# Reading a nanobody interface on YbeY

The nanobody in this study covers a mixed surface of the endoribonuclease YbeY from Moorella thermoacetica. Strands, helices and loops all contribute, presenting aromatic and aliphatic side chains among polar and charged ones.

Target sequence: MECSINNQQADYPVGEELLSTLNRVLQAAAAAEGVAGEAEVSLTLVDDAAIKELNRTYRGVDAPTDVLSFALEEKGPDEPAYADPGGDKLLGDIIISVPTAVRQAGEYGHSLARELAFLAVHGFLHLLGYDHDTAAGAADMEARQEAILAGVGLRR

Starting nanobody: EVQLVESGGGLVQPGGSLRLSCAASGFAFSRALLAWYRQAPGKGRELVAGINVLDIITYADSVKGRFTISRDNAKNTLYLQMNSLRPEDTAVYYCAAYEYGRGEVLRARTYWGQGTLVTVSS

Co-folded model of the target and the binder:
């Protein structure tokens, strides 16, 4: 899987070690979910102002949030395979607010790296069509997230 | 009704240039993720270039430094400037738009143009 990680915020330092960790986490998530090697995903780190504007524009909520996932439409059984047959598959964009992740890491007693990794996996599973609207769906999604994080050494 | 109409394709010699246009209507162009794809005969459709919801641009490695994607929100038009064209760039080029609904799950509805043929040959 091709993974593009972009840092578009300056509120908190994000070094090469943290970016490498996020890449490893997303590659582990892709492997766990059987995502094809030619798939592409984008992760962008932003501030609260940028994610608040996206949240207002696309969800109608004038407030920051921790993560937004802009998923591309999943192909149904009836959709033409030629739309991306054996070529690159763009999965979508994961947008994370670093300031919100910092606050949440403090609240939960986690490192920032652990919190960003969690949000990245959470956003990635949403790109794949998982949701937590049902209790069974939420439990399944949480179990997958924790397994992936444990596999890269980022346990609770 | 959503429409994406590509133009600017044609026959060009190796090393030449072409500019593709994609005129869009019927959706919120300025809030969509926009992309160019291409499909060579007998091959899969591949991403050439994209502009995401944060205006971050992505290029396929095969076209980096030669192709430039841009958008004009006032004209609802997506462009692809193709320089230093090679025979392997021969393909049908498709405009794609991924429209995100308001107040819903952020999952795009995909629209495709009908394509414009680019042939790079001596």
């Amino acid at each position: 899987m091709e993974c593009s990680i972009n840092n578009q915020q300056a509120d908190y330092p994000v070094g090469e070690e943290l970016l490498s960790t996020l890449n490893r986490v997303l590659q582990a998530a892709a492997a766990a979910e059987g995502v094809a090697g030619e798939a592409e995903v984008s992760l962008t780190l932003v501030d609260d102002a940028a994610i608040k504007e996206l949240n207002r524009t696309y969800r109608g909520v004038d407030a920051p949030t921790d993560v937004l996932s802009f998923a591309l439409e999943e192909k149904g059984p009836d959709e033409p395979a030629y739309a991306d047959p054996g070529g690159d598959k763009l999965l979508g964009d994961i947008i994370i607010s670093v300031p919100t992740a910092v606050r949440q890491a403090g609240e939960y007693g986690h490192s920032l790296a652990r919190e960003l990794a969690f949000l990245a996996v959470h956003g990635f599973l949403h790109l794949l069509g998982y949701d937590h609207d049902t209790a069974a769906g939420a439990a399944d999604m949480e179990a997958r997230q924790e397994a992936i994080l444990a596999g890269v050494g980022l346990r609770r | 009704e959503v429409q994406l109409v590509e133009s600017g394709g044609g026959l060009v010699q190796p090393g030449g240039s072409l500019r593709l246009s994609c005129a869009a209507s019927g959706f919120a162009f300025s809030r969509a993720l926009l992309a160019w794809y291409r499909q060579a005969p007998g091959k899969g459709r591949e991403l050439v270039a994209g502009i995401n919801v944060l205006d971050i641009i992505t290029y396929a490695d095969s076209v980096k430094g030669r192709f430039t994607i841009s958008r004009d929100n006032a004209k609802n038009t997506l462009y692809l400037q193709m320089n230093s064209l090679r025979p392997e760039d021969t393909a049908v080029y498709y405009c794609a738009a991924y429209e995100y609904g308001r107040g819903e799950v952020l999952r795009a509805r995909t629209y495709w143009g009908q394509g414009t043929l680019v042939t790079v040959s001596s």

All structures and binding outcomes here are computational estimates, and none has been measured. Numbering runs sequentially along each chain, not by an antibody scheme. Each variant is made from, and compared with, the incumbent, the best design so far. Substitutions are always in the binder, whose binding loops are CDR1, CDR2 and CDR3.

## Tyr100Arg and Arg107Gly

Problem: Could you tell me whether Tyr100Arg with Arg107Gly improves affinity?

Solution: No, predicted affinity drops sharply. In the incumbent's CDR3, Tyr100 rests against target Tyr58, Phe70 and Ala71, while Arg107 hydrogen-bonds to the backbone of target His126. The variant cannot be placed reliably. Giving up aromatic packing, the hydrogen bond or both could be responsible.

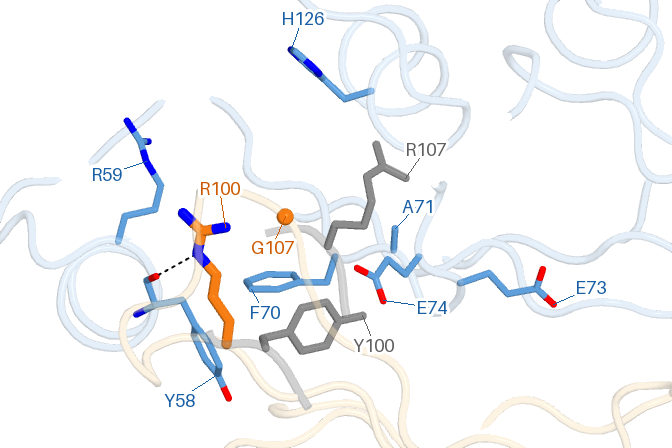
Tyr100Arg and Arg107Gly, with old side chains gray, new ones orange, and target residues including Tyr58, Phe70 and His126 blue. Only one of the repeated predictions is pictured each time, with dashes for its possible hydrogen bonds; the description keeps to bonds found in a majority of the models.

## Val53Thr

Problem: What is the likely effect of Val53Thr?

Solution: Likely a loss in predicted binding. Val53 in CDR2 touches the rings of target Tyr58 and Phe70. Threonine is similar in shape but trades a methyl for a hydroxyl, which probably suits these nonpolar neighbours less well. No dependable model of the complex confirms this.

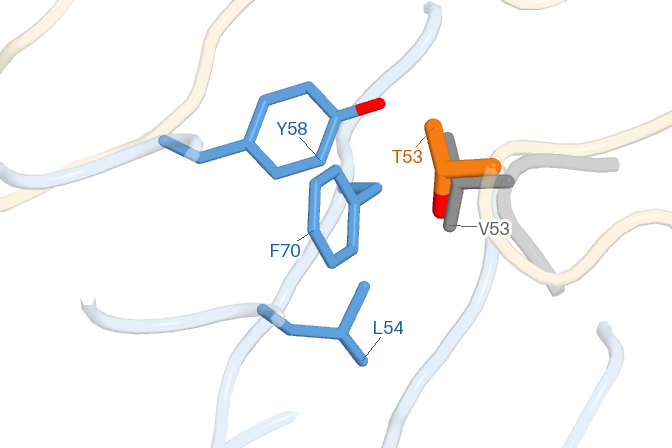
Val53Thr beside target Leu54, Tyr58 and Phe70.

## Arg31Leu and Asp55Gly

Problem: Would Arg31Leu with Asp55Gly make the nanobody bind any differently?

Solution: No, predicted binding is about the same, so the incumbent stays. Leu31 in CDR1 keeps arginine's packing and backbone hydrogen bond with target Tyr58, but not its contact with Thr57. Binder position 55 has no lasting partner either way. New contacts from binder Arg109 and Trp112 to target Pro77 and Glu79 bring no net benefit.

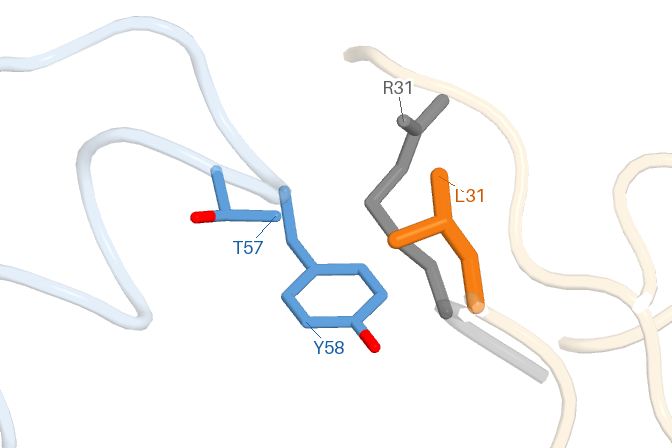
Arg31Leu beside target Thr57 and Tyr58.

## Val53Trp and Leu54Trp

Problem: Is Val53Trp with Leu54Trp an upgrade over the incumbent?

Solution: No, it is a large predicted downgrade. Binder Val53 already meets the target's aromatic rings, and binder Leu54 fits against target Thr44, Leu54 and Ile95. Two adjacent tryptophans may be too bulky here, although the variant's placement is too uncertain to show a clash.

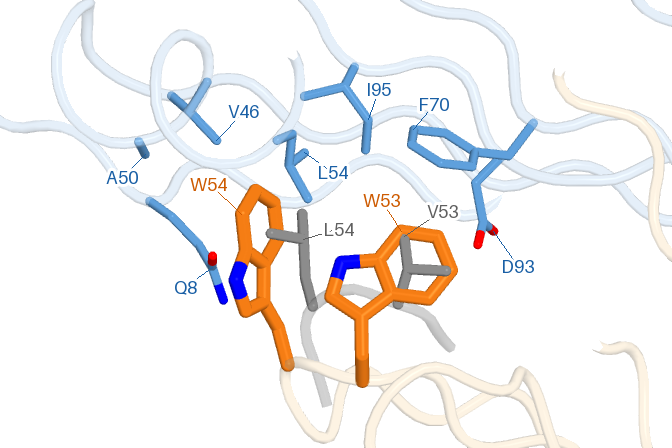
Val53Trp and Leu54Trp with target residues including Leu54, Phe70 and Ile95.

## Leu106Gly

Problem: Does Leu106Gly hurt binding?

Solution: Yes, it is predicted to hurt. Leu106 in CDR3 lies against target Tyr58, Arg59 and Phe70, and its backbone pairs with that of target Ala71. Glycine removes the side chain and may loosen the loop, which could explain why no clear bound arrangement emerges.

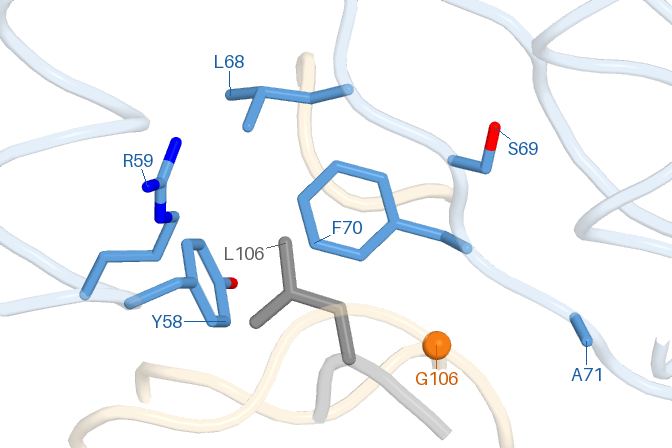
Leu106Gly near target Tyr58, Arg59, Phe70 and Ala71.

## Leu33Ile and Tyr100Phe

Problem: Would the variant with Leu33Ile and Tyr100Phe be preferred over the incumbent?

Solution: Yes, it is predicted to bind better and becomes the incumbent. In CDR1, Leu33 only grazes target Leu90 and Asp93, whereas Ile33 meets target Leu72. Phe100 gives up tyrosine's hydrogen bonds to the target backbone at Phe70 and Ala71, and sits against Tyr58, Phe70 and Leu72. Binder Arg107 loses contact with target Glu73. Better nonpolar packing may outweigh these losses, but neither substitution can be credited alone.

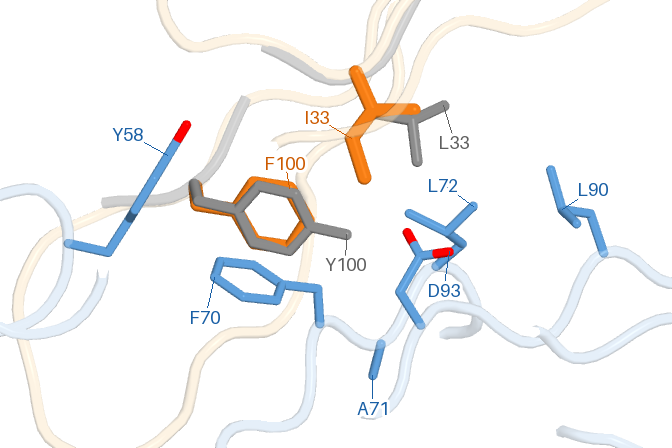
Leu33Ile and Tyr100Phe with target residues including Tyr58, Phe70 and Leu72.

## Arg102Pro

Problem: Could you tell me whether Arg102Pro improves affinity?

Solution: Yes, predicted affinity improves, and the proline is carried forward. Arg102 only brushes target Tyr58, and Pro102 has no persistent partner. Proline restricts the backbone, so it may help by shaping CDR3. In keeping with that idea, binder Leu106 now also reaches target Ser69.

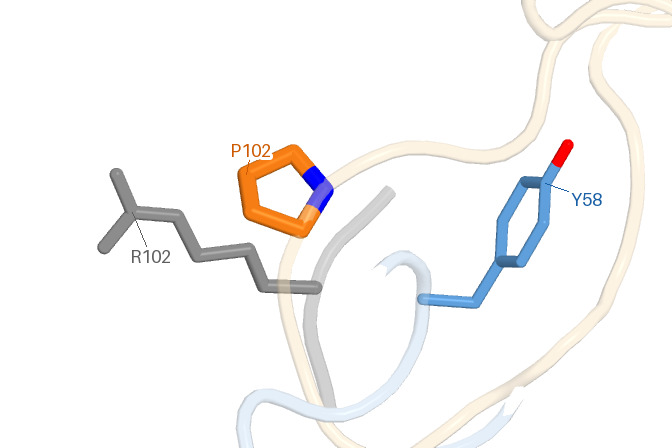
Arg102Pro near target Tyr58.

## Leu106Tyr

Problem: What is the likely effect of Leu106Tyr?

Solution: Likely a large loss in predicted binding. Tyr106 keeps the backbone pairing with target Ala71 and adds a hydrogen bond to target Arg59, but loses leucine's packing against Tyr58, Ser69 and Phe70. The larger ring apparently fits poorly, and the new polar bond does not compensate.

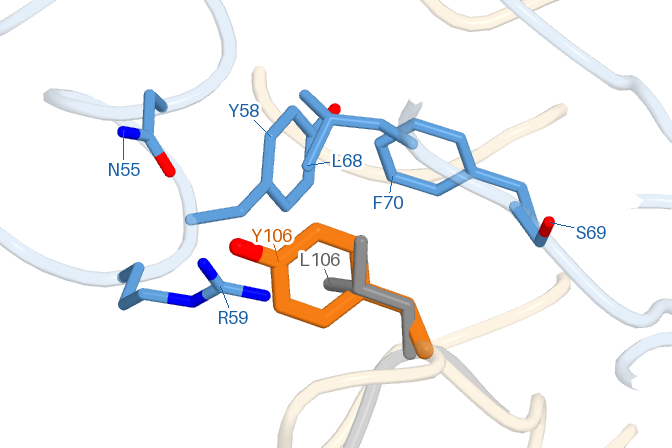
Leu106Tyr among target Tyr58, Arg59, Ser69 and Phe70.

## Val53Arg and Phe100Met

Problem: Would Val53Arg with Phe100Met make the nanobody bind any differently?

Solution: Yes, it is expected to bind far more weakly. Val53 and Phe100 both press against target Tyr58 and Phe70. Arginine brings length and charge to that patch, while methionine replaces a flat ring with a flexible chain. Either could be costly, and the variant gives no trustworthy structure to inspect.

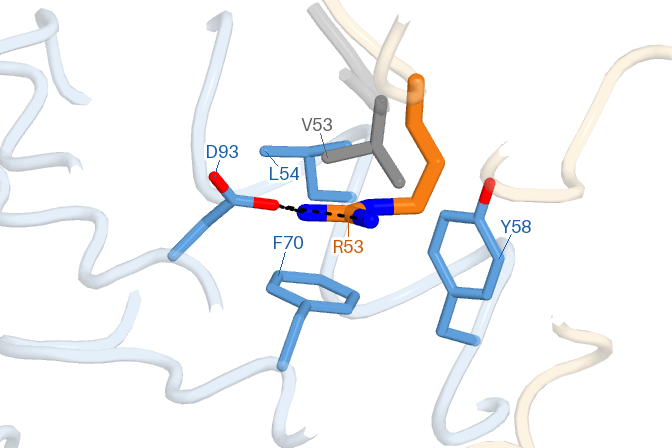
Val53Arg with target Leu54, Tyr58, Phe70 and Asp93.

## Leu54Ile and Tyr98Arg

Problem: Is Leu54Ile with Tyr98Arg an upgrade over the incumbent?

Solution: No, it is a predicted downgrade. Binder Ile54 still touches target Thr44 and Leu54 but misses Ile95. Arg98 keeps tyrosine's contact with target Leu72 and forms a salt bridge with target Asp88. Meanwhile, framework Arg45 loses its backbone bond to Asp88, and binder Glu104 approaches the like-charged target Asp133. A new salt bridge does not guarantee a net gain.

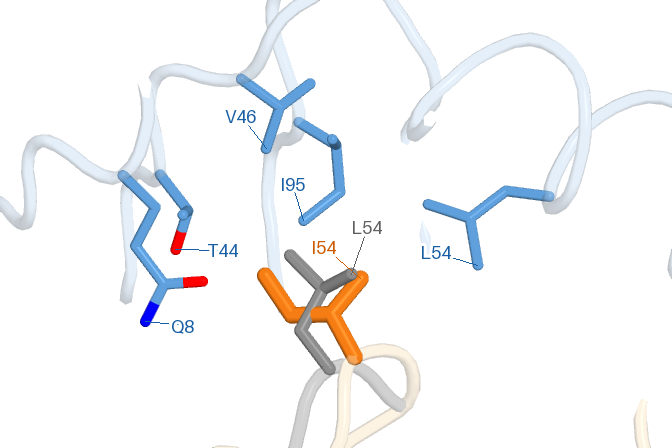
Leu54Ile near target Thr44, Leu54 and Ile95.

## Ile57Leu and Pro102Arg

Problem: Does Ile57Leu with Pro102Arg hurt binding?

Solution: Yes, modelled binding suffers. Neither position holds a stable contact before or after, so contacts do not explain it. The result agrees with the earlier benefit of Pro102, though Ile57Leu may contribute.

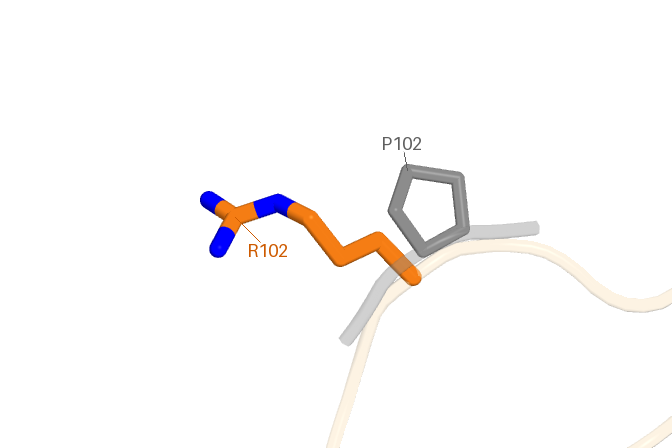
Pro102Arg, with no target residue close enough to draw.

## Gly103Tyr

Problem: Would the Gly103Tyr variant be preferred over the incumbent?

Solution: No, the incumbent is predicted to bind better. Gly103 skims target Tyr58 and Arg59, and the much larger tyrosine merely skims Arg59. Binder Leu106 also loses target Ser69, suggesting that glycine permits a loop shape that tyrosine disturbs.

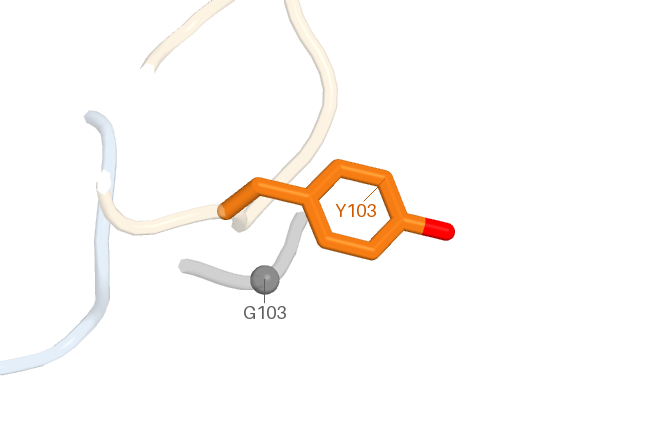
Gly103Tyr, with the old binder laid onto the new pose and no target residue near enough to draw.

## Arg31Trp and Ile56Asn

Problem: Could you tell me whether Arg31Trp with Ile56Asn improves affinity?

Solution: No, predicted affinity drops. Trp31 preserves arginine's contacts with target Thr57 and Tyr58. In CDR2, Ile56 lies across target Asn6, Gln8 and Thr44, whereas Asn56 hydrogen-bonds to Gln8 and Thr44. Such bonds compete with water and may not repay the lost packing, but the tryptophan could also be at fault.

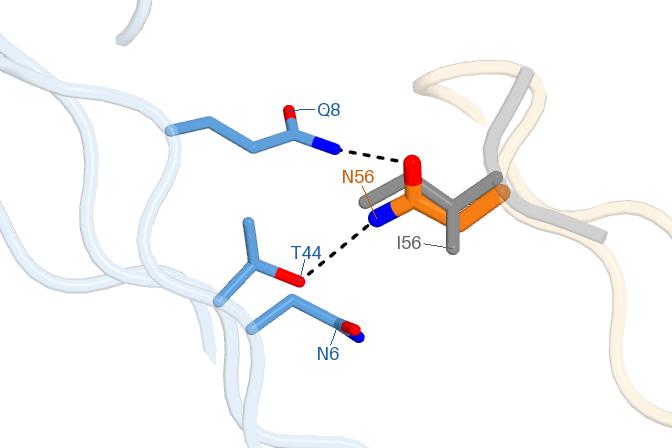
Ile56Asn beside target Asn6, Gln8 and Thr44.

## Arg31Leu

Problem: What is the likely effect of Arg31Leu alone?

Solution: Likely a gain in predicted binding, making this the incumbent. Leu31 has the same contacts with target Thr57 and Tyr58 as arginine, while binder Arg45 and Leu106 lose their links to target Asp88 and Ser69. The contacts leave the gain unexplained. The earlier tie involves Asp55Gly and a different incumbent, either of which could mask a benefit.

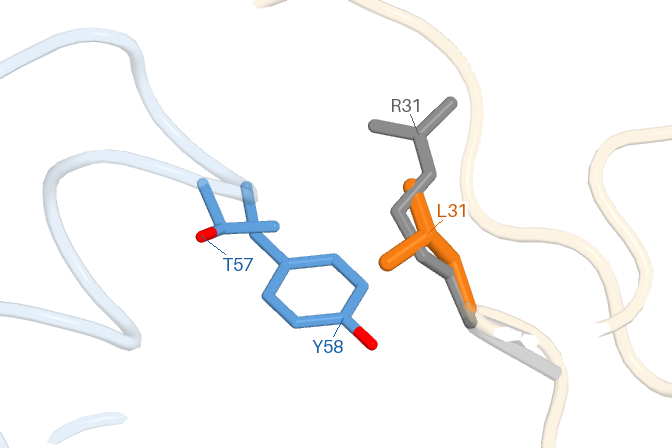
Arg31Leu with target Thr57 and Tyr58.

## Leu31Asn and Leu106Ile

Problem: Would Leu31Asn with Leu106Ile make the nanobody bind any differently?

Solution: Yes, it is predicted to bind far more weakly. Asn31 holds on to target Tyr58 but loses Thr57. Ile106 retains leucine's partners and adds target Leu68. These modest shifts hardly explain so large a drop. Asparagine's short polar side chain or isoleucine's branching near the backbone may matter.

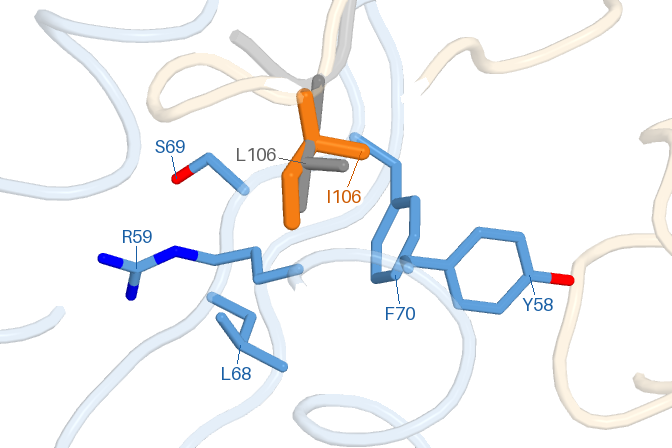
Leu106Ile among target Tyr58, Arg59, Leu68 and Phe70.

## Ile33Leu and Gly101Leu

Problem: Is Ile33Leu with Gly101Leu an upgrade over the incumbent?

Solution: Yes, it is a predicted upgrade, and both substitutions are kept. Binder residue 33 touches target Leu72 either way. Gly101 grazes target Tyr58, while Leu101 has no consistent partner. Nearby, the backbone of binder Gly103 gains a hydrogen bond to target Arg59, and binder Glu104 gains packing and a hydrogen bond with target His132. This suggests an indirect benefit from a repositioned CDR3.

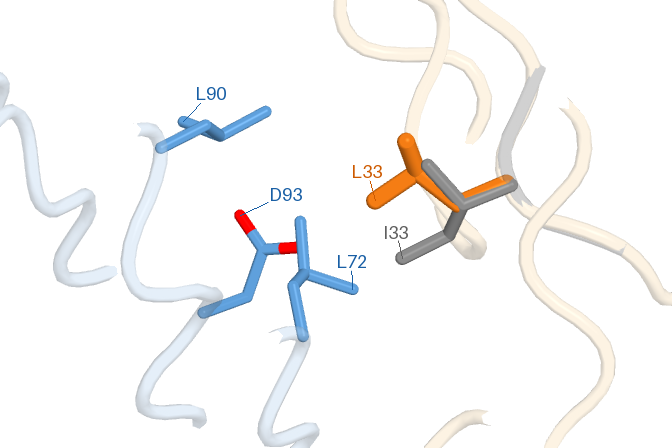
Ile33Leu near target Leu72, Leu90 and Asp93.

## Leu33Gln

Problem: Does Leu33Gln hurt binding?

Solution: No, predicted binding is essentially unchanged, and the incumbent stays. Glutamine rests against target Leu72 as leucine does, so this position seems to tolerate a polar side chain of similar size.

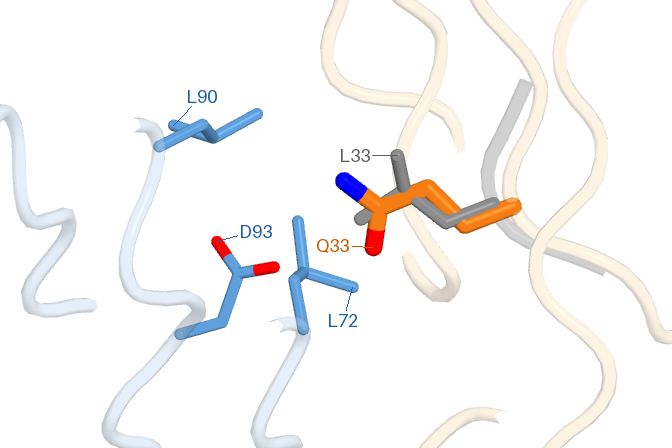
Leu33Gln near target Leu72, Leu90 and Asp93.

## What YbeY wants from a binder

The best design overall carries Arg31Leu, Tyr100Phe, Gly101Leu and Arg102Pro, with position 33 back at leucine. It is predicted to bind far better than the start, and its interface is modelled with confidence.

Final nanobody: EVQLVESGGGLVQPGGSLRLSCAASGFAFSLALLAWYRQAPGKGRELVAGINVLDIITYADSVKGRFTISRDNAKNTLYLQMNSLRPEDTAVYYCAAYEFLPGEVLRARTYWGQGTLVTVSS

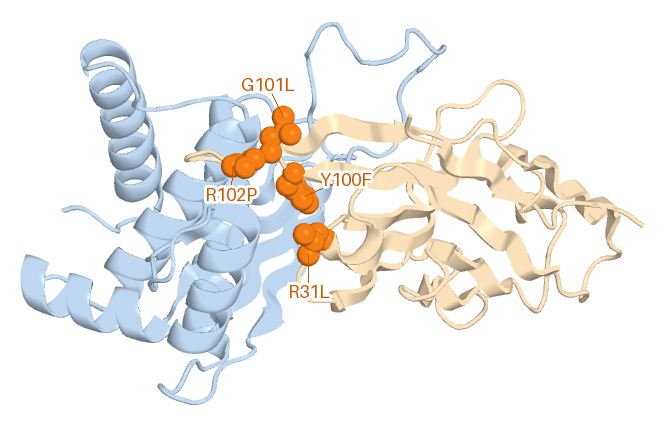
The final complex, with the target pale blue, the binder pale orange and side chains that differ from the start as orange spheres.

The predictions favor well-fitted nonpolar side chains around target Tyr58 and Phe70: valine at binder position 53, phenylalanine at 100, and leucine at 31 and 106. Binder Leu54 and Ile56 extend the packing toward target Thr44, while Tyr98 and the more tolerant position 33 cover target Leu72.

Hydrogen bonds complete the modelled interface. The binder backbone at 106 and 108 pairs with target Ala71, and binder Asn52, Glu104 and Arg107 bond to target Asp93, His132 and His126 respectively. Loop shape appears to matter too, with Pro102 and Gly103 favored despite little direct packing.

The predictions argue against polarity at binder position 53, glycine or tyrosine at 106, and a large ring at 103. Paired substitutions also suggest avoiding tryptophans at 53 and 54 and keeping the aromatic ring at 100. On this surface, variants that trade away snug packing for a new polar bond tend to fare worse.